Engineer: The target is a bacterial BolA family transcriptional regulator.

Target sequence: MSDIPRSERPAMIRERLHQALSIESLEVEDDSHRHAGHAGARAGGGHYNLRIVSDDFAGQRRLQRHRQVYDAMGDAMRNDCIHALSIEALTPAEAQSQPPEQSE

Starting minibinder sequence: MSEREIEVYLDAEDLLEMGEEIKRAKREDPERFRRLMYQFKALMEVFGPPLEEAARNAKDRRLRREARRKIRIIKRIERIIAQ

Predicted starting complex, target first:
Amino acid sequence: MSDIPRSERPAMIRERLHQALSIESLEVEDDSHRHAGHAGARAGGGHYNLRIVSDDFAGQRRLQRHRQVYDAMGDAMRNDCIHALSIEALTPAEAQSQPPEQSE
Amino acid sequence: MSEREIEVYLDAEDLLEMGEEIKRAKREDPERFRRLMYQFKALMEVFGPPLEEAARNAKDRRLRREARRKIRIIKRIERIIAQ
């Protein structure tokens, strides 16, 4: 359970988010290398950047959206698994007015 | 993170509600308490530093006051977790 290999954690994150939310768009980036000196990184946990587009966020304030994502991760929110998440949680309407920074 | 983004992401009422959940879970549900504690810690790593910056340096006095209020709530939650 607590021994999900680092290379498999992005796939686990995607799976849990799709199980919990009706997702139109999902980007998952492992950003752990930029945070290697962090206390969570010493325990083996990763830092992940998420961009999630879902109608399920309609009517929710940003903190509530973050908690919904954390709830989806469940017991994976640990210093030795998912130490930190940087979350961009948008409705489809919000995503249309804020497209992702495209590779240009 | 701008001062207004902090207000959007860290509503004080949501923080108060999370604090009550943590306090209840600490008494009644050790597994839920552990999960909420890690969720809270994760949130503070993202929002803590910009909130402290806003409390010290925001040009608008209302925003500084609101940031300080949120910091007081956060510190109360940290005490609940530690005790």

Analyst: Every structure and every effect on binding here is computed by a model, not measured.

Engineer: The first design changes the binder's M to W at position 18, Y to Q at position 38 and Q to S at position 39. What happens?

Analyst: The starting binder has no reliable placement on the target, so the old residues have no assignable contacts. Together the mutations are predicted to be damaging, and the start remains the incumbent. The new placement is also uncertain and offers no explanation.

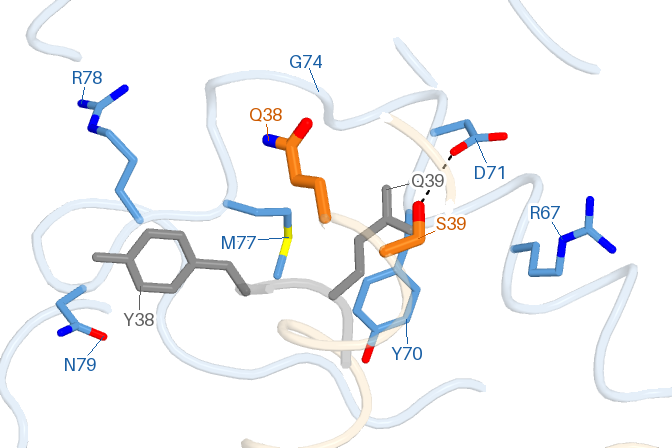
Q to S at position 39 and Y to Q at position 38, with old side chains gray, new ones orange and target residues, including R67, Y70 and M77, blue. These views use one predicted model apiece and draw its polar contacts as dashes; a bond that most other predictions lack is treated as absent in the text.

Engineer: What about L to V at position 15, in the second helix, with L to D at position 43, in the third?

Analyst: This design is less likely to bind, by the model, and is dropped. Contacts remain unresolved, though trading leucines for a smaller and a charged residue may cost hydrophobic packing.

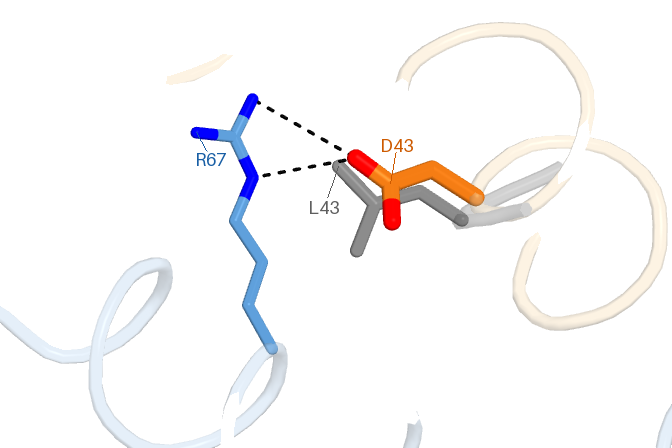
L to D at position 43 with target R67, the old binder overlaid on the new pose.

Engineer: And K to R at position 41 alone, in the third helix?

Analyst: It is predicted to be tolerated, without a gain, so the incumbent stays. The positive charge is conserved, and the binder still has no settled position.

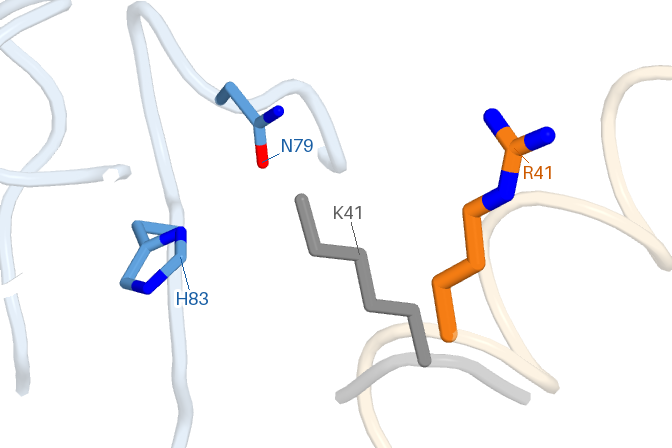
K to R at position 41, with target N79 and H83.

Engineer: Suppose that helix takes R to T at position 35 and K to L at position 41.

Analyst: The prediction hardly moves, and neither is kept. Two positive charges go, but no trustworthy interface emerges.

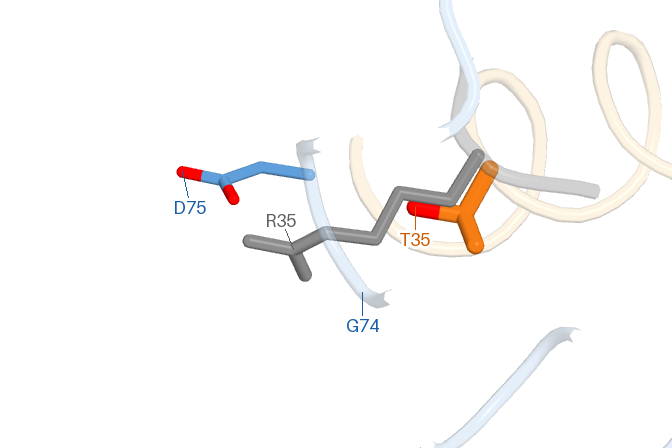
R to T at position 35, with target G74 and D75.

Engineer: How do E to W at position 21, Y to D at position 38 and Q to R at position 39 fare?

Analyst: Binding is less likely, by the model, so the start stands. Without dependable contacts before or after, the loss has no clear structural cause.

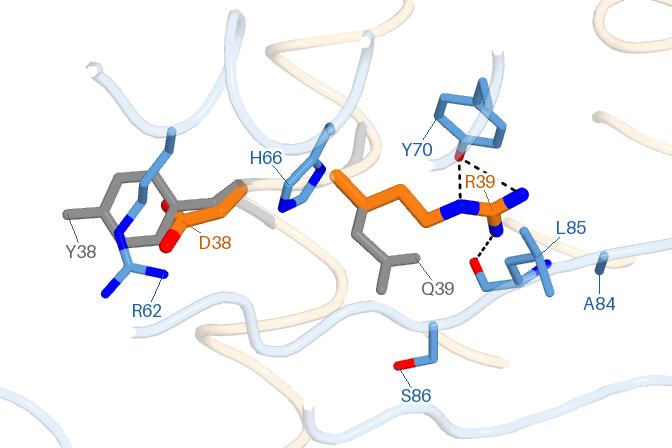
Q to R at position 39 and Y to D at position 38 with target R62, H66 and Y70, the old binder overlaid on the new pose.

Engineer: What of Y to V at position 9 in the first helix, L to M at position 10 in the adjoining loop, and Q to F at position 39?

Analyst: They are predicted to be tolerated but bring no benefit, and are not kept. Where the binder sits remains unclear.

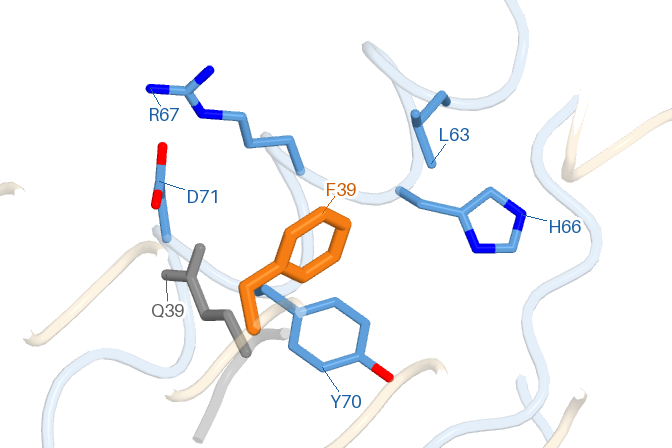
Q to F at position 39, with target L63, R67 and Y70.

Engineer: What does M to F at position 18 do alone, in the second helix?

Analyst: It is predicted to be advantageous, and this design becomes the incumbent. The binder now has a credible placement, with its F18 against target R67. A flat aromatic ring can lie along an arginine side chain, and may anchor the binder better than flexible methionine. Tryptophan is aromatic too, but its bulk or its companion mutations may have spoiled the earlier design.

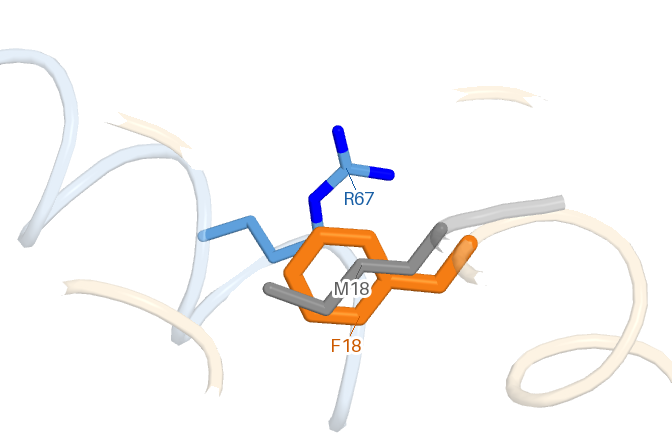
M to F at position 18, with target R67.

Engineer: Next come V to E at position 8, in the first helix, and K to R at position 41 again.

Analyst: Binder V8 grazes target R62, and K41 has no lasting partner. The pair makes binding more likely, by the model, and both are carried forward. E8 still only grazes target R62, but R41 rests against target N79 and hydrogen bonds to it. Binder F18 also gains target L63, and binder E45 gains target H83 and A84. Arginine's broad hydrogen-bonding tip may help only once the binder is seated, though its effect cannot be separated from that of E8.

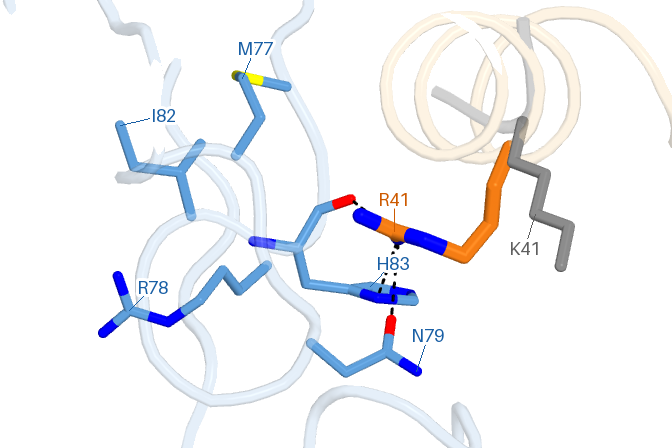
K to R at position 41, with target N79, I82 and H83.

Engineer: What about R to F at position 35, R to S at position 41 and V to W at position 46, all in the third helix?

Analyst: R35 brushes target G74 and D75, R41 holds target N79, and V46 skims target H47 and A84 through S86. The combination is predicted to be severely damaging and is discarded. F35 lies against target Y70, D71 and G74, and new polar bonds form elsewhere, but W46 only brushes target S86. S41 loses target N79, and binder E45 loses its packing against target H83 and A84. Those losses may outweigh the gains, although no single mutation can be blamed.

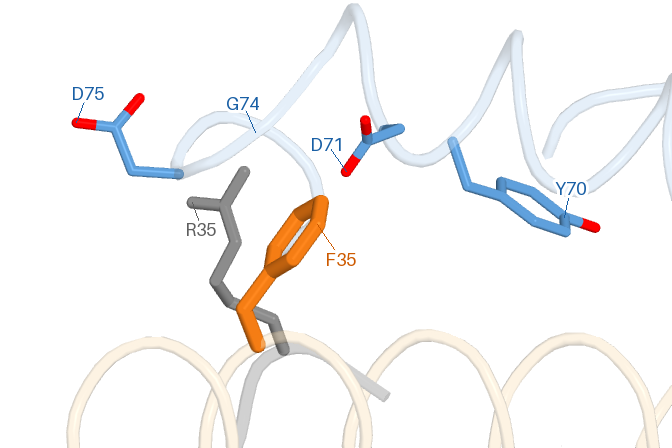
R to F at position 35, with target Y70, D71, G74 and D75.

Engineer: And Y to E at position 9 alone?

Analyst: Binder Y9 leans against target R62. The mutation is predicted to be damaging, so tyrosine stays. E9 scarcely reaches that arginine, suggesting that the ring's packing is lost without a salt bridge to compensate.

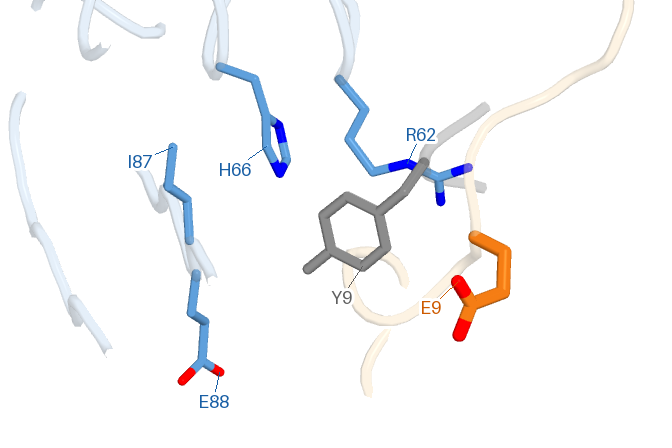
Y to E at position 9, with target R62, H66, I87 and E88.

Engineer: How about I to V at position 6, R to Q at position 35 and M to K at position 37?

Analyst: Of these helical residues, only R35 meets the target, lightly, at G74 and D75. The design is about as likely to bind, by the model, and the incumbent holds. Q35 grazes target D75, while V6 and K37 have no stable partner. Binder R32 gains a salt bridge to target D71, perhaps offsetting packing lost at target L63 and A84.

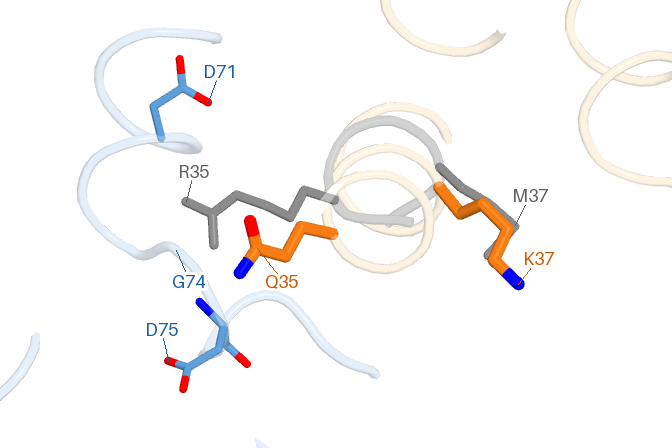
R to Q at position 35 and M to K at position 37, with target D71, G74 and D75.

Engineer: What follows from Y to N at position 38, in the third helix?

Analyst: Y38 lies against target M77 and R78. The mutation is predicted to be advantageous and joins the incumbent. N38 keeps only the M77 contact, so added packing does not explain the gain. A compact polar residue may fit more easily here. Glutamine and aspartate appear only alongside other mutations in unseated binders, so they hardly test that idea.

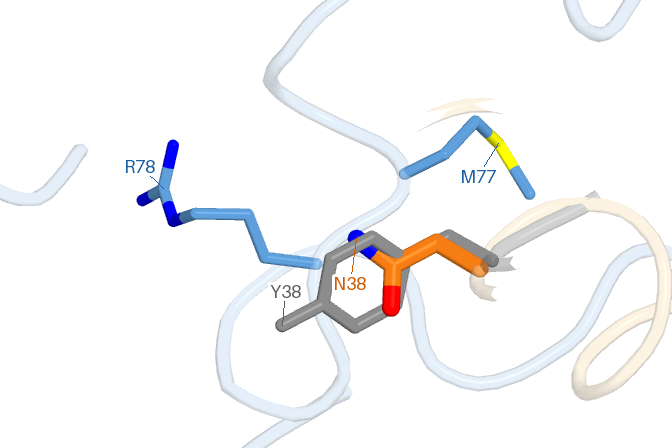
Y to N at position 38, with target M77 and R78.

Engineer: And R to E at position 62, in the binder's fourth helix?

Analyst: The binder's own R62 has no persistent contact with the target. Reversing its charge is predicted to be tolerated, but is not adopted. E62 also stays off the interface, which probably explains the indifference, although binder R41 gains a hydrogen bond to the backbone of target I82.

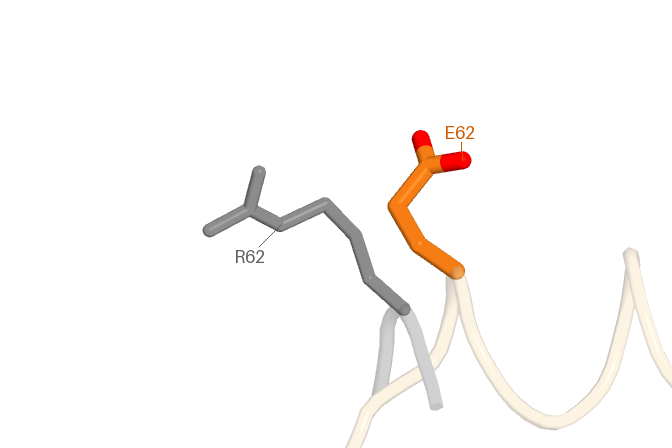
R to E at binder position 62, with no target residue near enough to draw.

Engineer: Suppose the design has F to V at position 18 and, in the third helix, F to N at position 47.

Analyst: F18 rests on target R67, and F47 on target H66. This design is less likely to bind, by the model, so both phenylalanines remain. V18 only skims target L63 and R67, and N47 holds nothing steadily. Lost aromatic packing is the likely cause, though each ring's share is unknown.

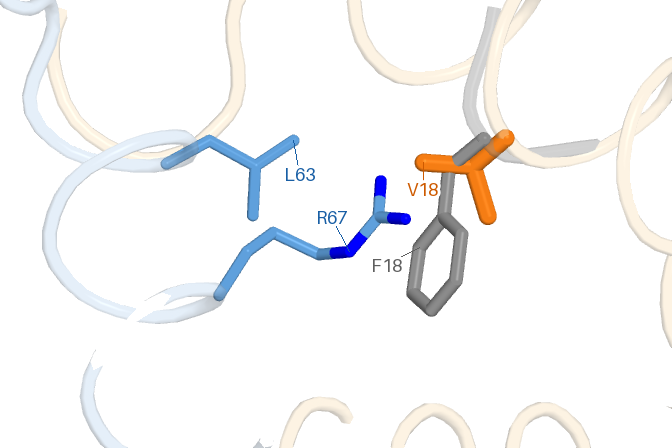
F to V at position 18, with target L63 and R67.

Engineer: What happens with I to V at position 6, Y to E at position 9 and, in a loop, A to S at position 58?

Analyst: In this incumbent Y9 only grazes target R62, while I6 and A58 have no regular target partner. The trio is predicted to be advantageous and is kept. E9 now packs against target R62, forms a salt bridge with it and hydrogen bonds to target H66, while V6 and S58 stay off the interface. Compared with the earlier E9 design, there is less tyrosine packing to lose, and N38 or the companion mutations may help glutamate reach its partners. E9 alone cannot take the credit.

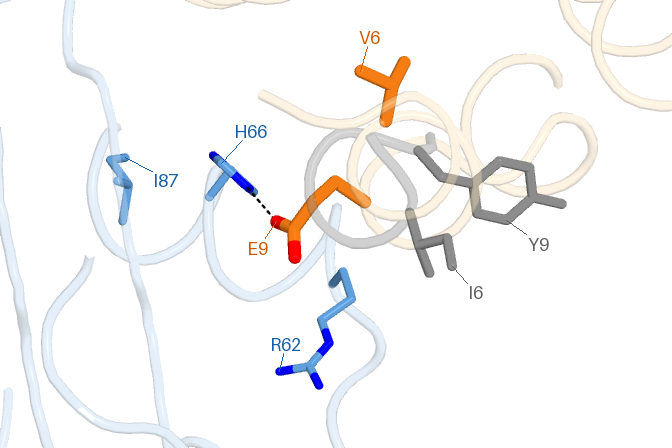
Y to E at position 9 and I to V at position 6, with target R62, H66 and I87.

Engineer: And D to N at position 29, in a loop?

Analyst: D29 has no consistent target contact. The mutation is predicted to be neutral and is not kept. N29 finds no partner either. The salt bridge from binder E9 to target R62 disappears without evident cost, which cautions against resting too much on that bond.

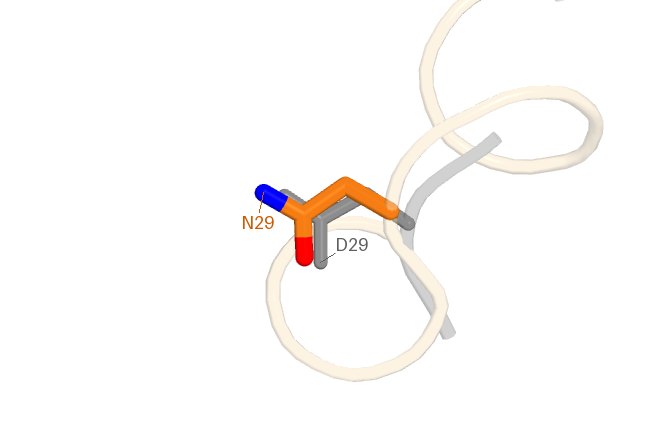
D to N at position 29, with no target residue near enough to draw.

Engineer: Which design is best overall?

Analyst: The incumbent carrying V6, E8, E9, F18, N38, R41 and S58. By the model, it is far more likely to bind than the start, and its interface is confidently placed.

Final sequence: MSEREVEEELDAEDLLEFGEEIKRAKREDPERFRRLMNQFRALMEVFGPPLEEAARNSKDRRLRREARRKIRIIKRIERIIAQ

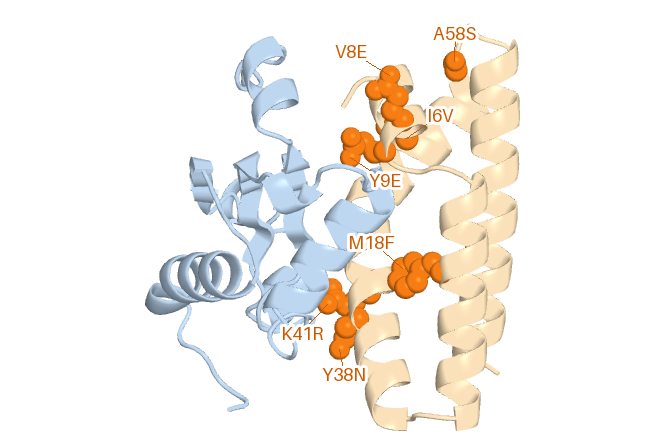
The whole final complex, with the target pale blue, the binder pale orange and side chains that differ from the start as orange spheres.

Engineer: What does this target want from a binder?

Analyst: The predictions favor acidic side chains facing the target's arginines: binder E9 at target R62, binder D11 and D14 at target R61, and binder E21 at target R67. Beside these they favor hydrophobic packing, with binder F18 on target R67, F47 on target H66, and L43 on target L63 and Y70. The third helix adds polar contacts: a compact N38 bonded to the backbone of target M77, Q39 at target Y70 and D71, a long R41 reaching target N79 and the H83 backbone, and E45 bonded to target H38 and H83. Only F18 and N38 show predicted gains as single mutations.

The predictions disfavor replacing both phenylalanines with smaller residues, and combinations that put aspartate at 43, or serine at 41 with bulky rings at 35 and 46. Mutations away from the interface change little on their own, and glutamate at 9 is favored only in a setting where it reaches its partners.